# Side-chain swaps in a minibinder against a bacterial glutaredoxin domain-containing protein

The target was a bacterial glutaredoxin domain-containing protein.

Target sequence: MITVYGMPSCPDCAAVEEQIRGREDFRMVDIGAHVVHLKAFLHLRDTCPEFDEARRMGYAGIPCFVLEDGSVTLDPKDVGLE

Starting binder sequence: EEIYFYFNADSKYFKDEALALIEVYRVLERFGIDDVDFSWYLTDDELIVNFRKKDGTSRRFIFLLEQ

Backbone model:
Amino acid sequence: MITVYGMPSCPDCAAVEEQIRGREDFRMVDIGAHVVHLKAFLHLRDTCPEFDEARRMGYAGIPCFVLEDGSVTLDPKDVGLE
Amino acid sequence: EEIYFYFNADSKYFKDEALALIEVYRVLERFGIDDVDFSWYLTDDELIVNFRKKDGTSRRFIFLLEQ
């Protein structure tokens, strides 16, 4: 199960949600729905080097993908998406 | 009770809801919100965050976008 952190209002996140609709190997988490989800995402954003450019450039860093082994990527191609 | 904050309206961060939410959370961290529920919504010129503490009291943060 790959966990995707994002928000419905983000166009890149909406594109991912469209691609994973009906798939059981992905799960979307809305970081704006509950503070618990936002805190989990920000912990990743604050600690993972994969977010270095996003932090520097002032990007939110969504969608982001957390694989079952705990690895993180911001590139949908790394998880077989467009 | 309401606490008002002003954000620079020229900032591209407030045109991105995720960035706005991140900025709100950074403010809320300074107020020690660790395990509260919150809800939020964005209008054309306000980001409104309501949160509820464990003791049942609520506070409202209103973030105004400046021109």

All structures and binding changes described here were predicted by a computational model, and none was observed experimentally.

## Helix 2, strand 2 and their surroundings

The variant L19F/L21Q/W40M came out far behind the starting design in the prediction. In binder helix 2, L19 had rested on target G58, Y59 and A60, and L21 on target M7 and L38. W40, in strand 2, had covered target M7 and hydrogen-bonded to the backbone of target G32. The variant could not be placed reliably, perhaps because so much nonpolar surface changed at once. The starting design remained the parent, the best design so far and the basis for the next variant.

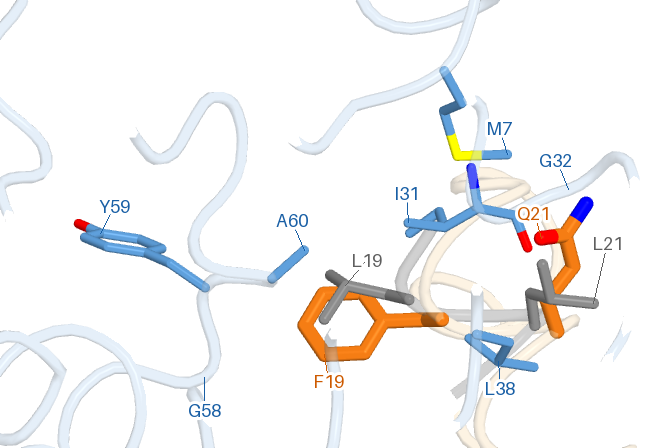
L19F and L21Q, with old side chains in gray, new ones in orange, and target residues including M7, L38, Y59 and A60 in blue. In every panel, a dashed line is a polar contact in that particular model; only those that persist from model to model count as bonds in the text.

D37E/F38L, in strand 2, was expected to be a stronger binder and became the parent. D37 had only grazed target V35, whereas E37 lay against target H34. F38 had contacted target V35, while L38 ran along target G32 to V35 and made a backbone hydrogen bond with target A33. Binder V36 also paired its backbone with target V35, although L21 lost target L38. The smaller leucine may have let the backbones approach, but neither swap was tested alone.

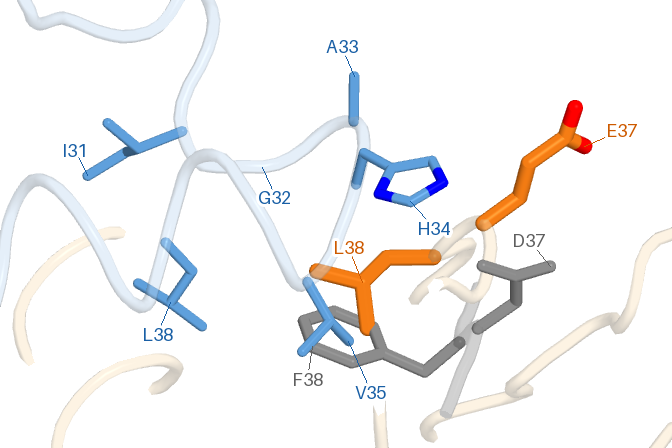
F38L and D37E beside target I31 to V35 and L38.

With E1G/Y13Q, the modelled interaction got weaker, and the parent was kept. Neither the binder's first residue nor position 13, in helix 1, held a lasting target contact before or after, so the contacts did not explain the result.

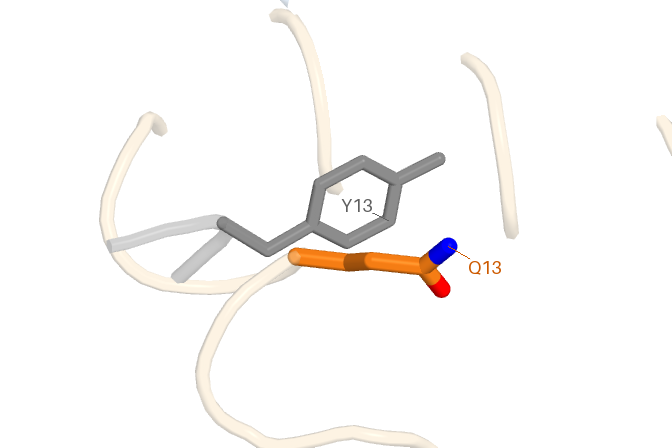
Y13Q, with no target residue near enough to draw.

E17P/V36G came out far ahead in the prediction, and both swaps were carried forward. In helix 2, E17's hydrogen bond to target S9 gave way to proline packing. In the loop before strand 2, G36 lost valine's packing against target V35 but kept the backbone hydrogen bonds to target H34 and V35. Binder L21 gained target I31, G32 and L38, while A18, L19 and I22 lost target I62, G58 and A60, respectively. Proline may have steadied the start of the helix, and glycine may have relaxed the loop.

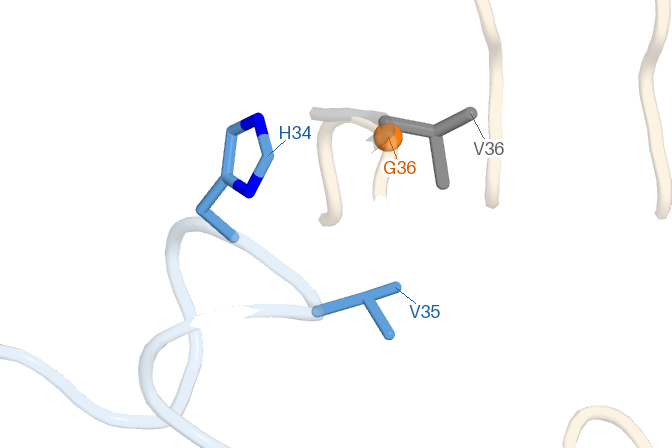
V36G beside target H34 and V35.

D16E/A18R/D35N was expected to be a much weaker binder and was dropped. In helix 2, A18 had lightly touched target M7, I31, A60 and I62, whereas R18 lay against target M7 and C10. In the loops, E16 settled on target A60 and N35 stayed peripheral. L19 regained target G58, but L21 lost target I31 and G32, and Y25 lost target V35. A long, charged arginine in this nonpolar spot may have displaced the helix.

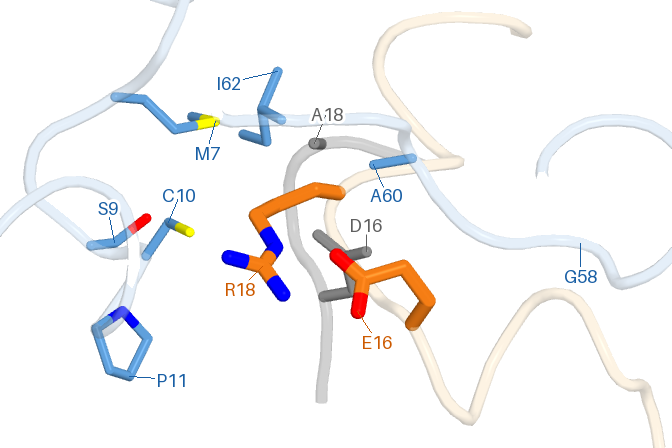
A18R and D16E with target residues including M7, C10, A60 and I62.

The modelled interaction got stronger with D10P/W40S/L64F, which became the parent. W40 had leaned on target M7 and S9, whereas S40 made no persistent contact, and A18 regained target I62. Positions 10, in a loop, and 64, in strand 4, stayed off the interface. The tryptophan was evidently dispensable in this background, although the gain could not be assigned to one swap.

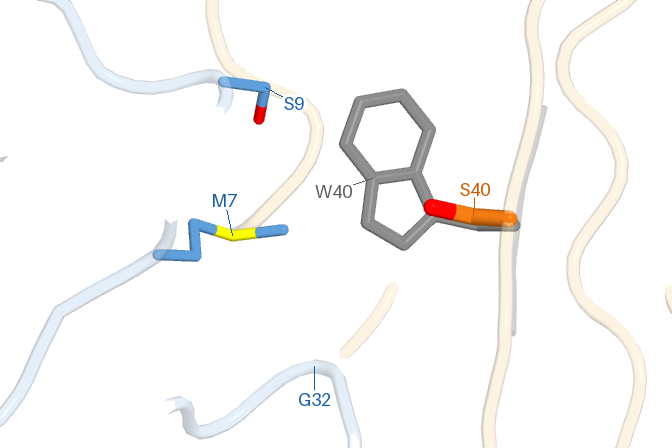
W40S with target M7, S9 and G32.

## Helices 1 and 2 and the loop before strand 2

Y13Q/I33V fell far behind in the prediction and was not kept. Position 13 remained off the target, and loop residue 33 only brushed target V35 with either side chain. A salt bridge between binder R26 and target D46 disappeared, suggesting an indirect effect on helix 2.

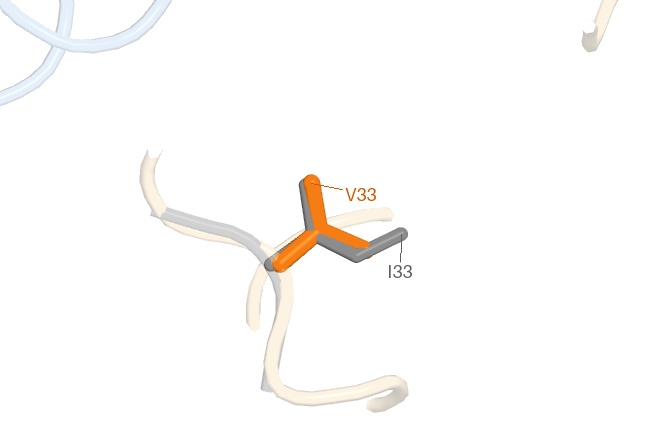
I33V, with no target residue within drawing range.

Y13Q/I33V/Y41E was also expected to bind much more weakly than the parent, which stayed in place. The added strand 2 swap involved no stable target contact. Binder D34 lost its salt bridge to target K39, and R26 came close to target R45, a potentially repulsive pairing of positive charges.

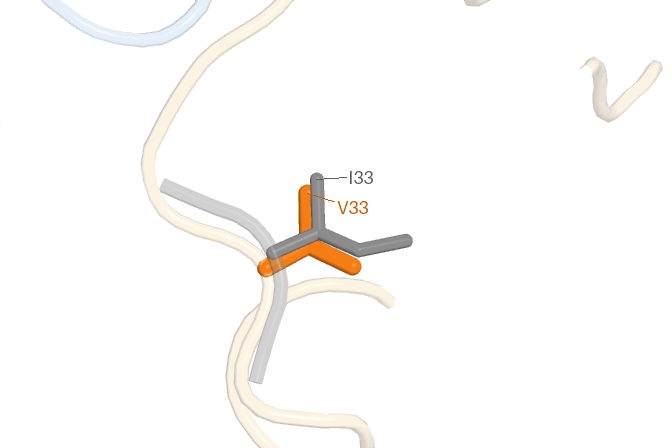
I33V in the Y13Q/I33V/Y41E variant, with no target residue close enough to show.

Y13Q/Y25F/Q67N made the modelled interaction much weaker and was discarded. In helix 2, F25 kept tyrosine's contacts with target V35, L38, K39 and L42, and positions 13 and 67 had none to lose. L19 exchanged target Y59 for G58, L21 lost target I31, and P17 and I22 gained target S9 and A60, respectively. These mixed shifts offered no clear explanation.

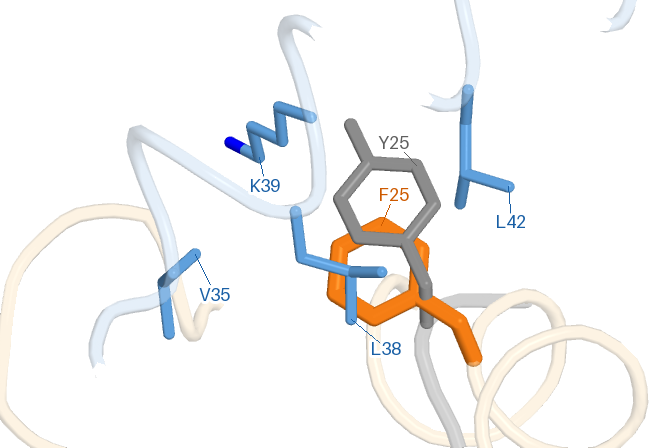
Y25F against target V35, L38, K39 and L42.

L28K/G36Y/S39H came out far behind in the prediction, leaving the parent unchanged. G36 had paired its backbone with target V35, while L28 in helix 2 and S39 in strand 2 had skimmed target V35 and G32, respectively. No dependable binding arrangement emerged for the variant. Tyrosine may not have suited the loop's shape, though the other swaps could also have contributed.

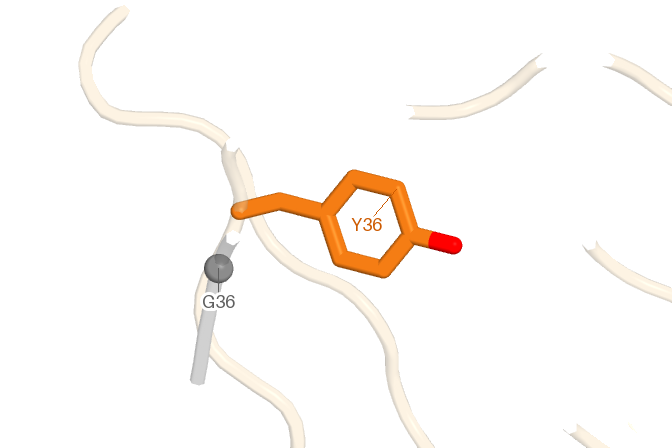
G36Y, with no target residue near enough to appear.

F7L/Y25F finished about level with the parent in the prediction and was not adopted. Position 7, in strand 1, stayed off the interface, and F25 again lay against target V35, L38, K39 and L42, while I22 gained target A60. The ring therefore seemed sufficient on this largely nonpolar patch without tyrosine's hydroxyl.

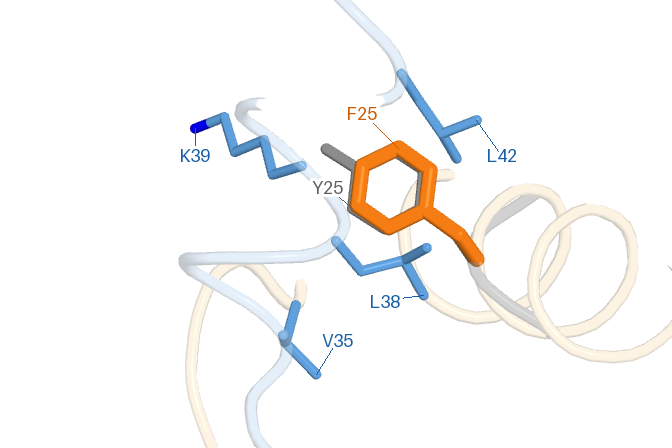
Y25F in the F7L/Y25F variant, with target V35, L38, K39 and L42.

Y13Q/Y25F was expected to be a much weaker binder and was set aside. F25 held the same contacts, but despite some new packing by P17, L19 and I22, the binder lost its salt bridges to target D46 and K39 and the L21 contact with target I31. Because Y25F had been tolerated alongside F7L, Y13Q was the likelier cause.

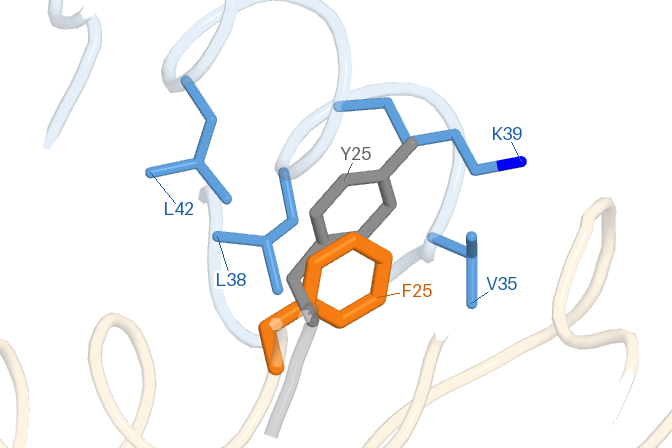
Y25F in the Y13Q/Y25F variant, with target V35, L38, K39 and L42.

## Helix 1, the strands and adjoining loops

With Y13Q/D44E, the modelled interaction became much weaker, and the parent stood. Neither position 13 nor loop position 44 engaged the target, and no contact changed elsewhere. One possibility was that Y13 supported the binder's own fold.

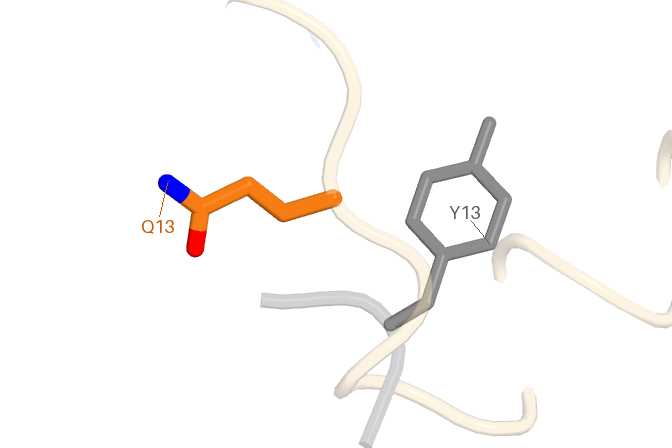
Y13Q, with the old binder overlaid on the new pose and no target residue close enough to draw.

Y13Q/F61Y likewise landed far behind in the prediction and was dropped. Position 61, in strand 4, was off the interface, like position 13. Binder L38 gained target G32 but lost its packing against target A33 and L38, and L19 gained target G58, hinting at an indirect shift in how the binder sat.

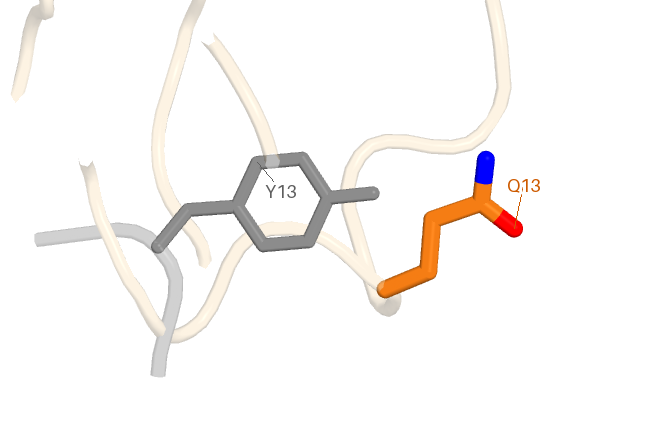
Y13Q in the Y13Q/F61Y variant, with the old binder overlaid on the new pose and no target residue in range.

Much weaker binding was also expected for Y13Q/F51V, which was not retained. In strand 3, V51 still reached target V35, as F51 had. Y25 lost that same target residue, although binder P17, I22 and L38 gained packing elsewhere. The smaller side chain may have loosened the cluster around target V35, but its effect could not be separated from that of Y13Q.

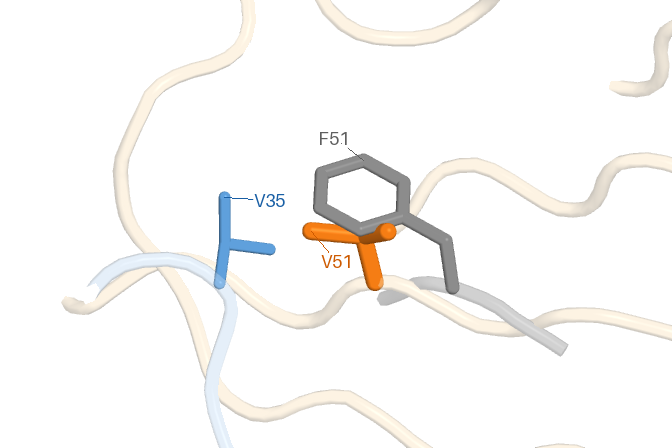
F51V beside target V35.

L38F/N50D came out behind in the prediction and was not carried forward. The restored phenylalanine in strand 2 kept leucine's contacts, including the backbone bond to target A33, and added target G32. Position 50, in strand 3, did not engage the target. I22 gained target A60, but L21 lost target I31, and D34 lost its salt bridge to target K39. Either the larger ring or the new charge could have been responsible.

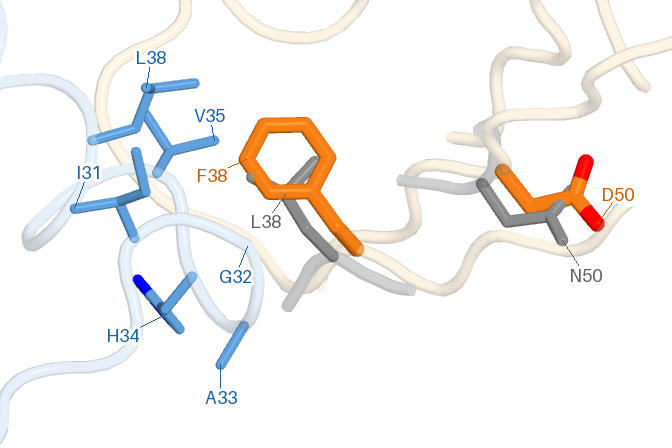
L38F and N50D with target I31 to V35 and L38.

I33W/G36Q left the modelled interaction much weaker and was rejected. Both loop positions came away from target V35, ending G36's backbone hydrogen bond. Also lost were binder L38's backbone bond to target A33, D34's salt bridge to target K39 and I22's contact with target R45, although helix 2 gained packing at target S9, G58 and A60. Larger side chains may have pushed the loop and strand out of alignment.

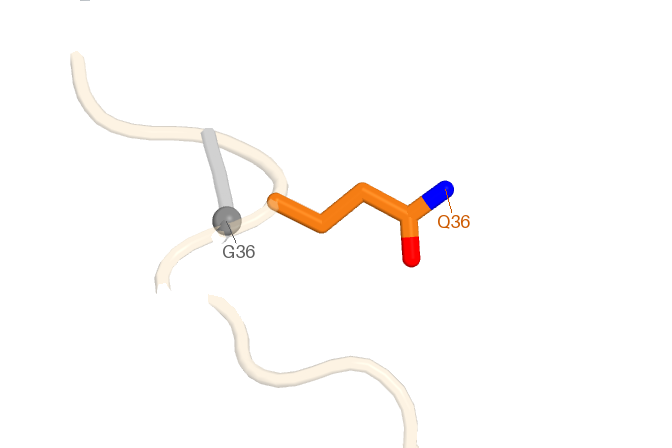
G36Q, with the old binder overlaid on the new pose and no target residue near enough to show.

## The interface as a whole

The best design was the parent established by D10P/W40S/L64F, which also carried D37E/F38L and E17P/V36G. It came out far ahead of the starting design in the prediction, with a confidently modelled interface.

Final binder sequence: EEIYFYFNAPSKYFKDPALALIEVYRVLERFGIDDGELSSYLTDDELIVNFRKKDGTSRRFIFFLEQ

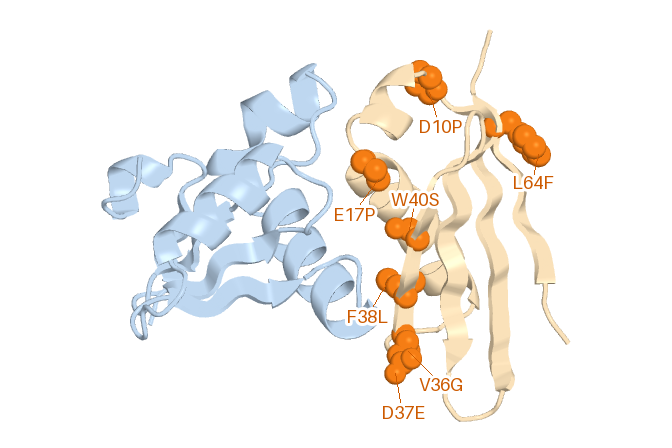
The final complex, with the target in pale blue, the binder in pale orange and side chains that differ from the start as orange spheres.

The predictions favored a nonpolar face on helix 2: a small A18 against target I62, L19 on target Y59 and A60, L21 on target M7, I31, G32 and L38, and I22 on target L42 and R45. An aromatic ring at position 25, tyrosine or apparently phenylalanine, covered target V35, L38, K39 and L42. Beside the helix, they favored G36 and L38, whose backbones paired with target V35 and A33, and a nonpolar F51 against target V35. A positive R26 and a negative D34 complemented target D46 and K39.

The predictions argued against larger residues at binder position 36, arginine at 18, and changing L19, L21 and W40 together, although all of this evidence came from combined swaps. They also favored keeping Y13. It made no lasting target contact, yet every variant carrying Y13Q was expected to be a weaker binder.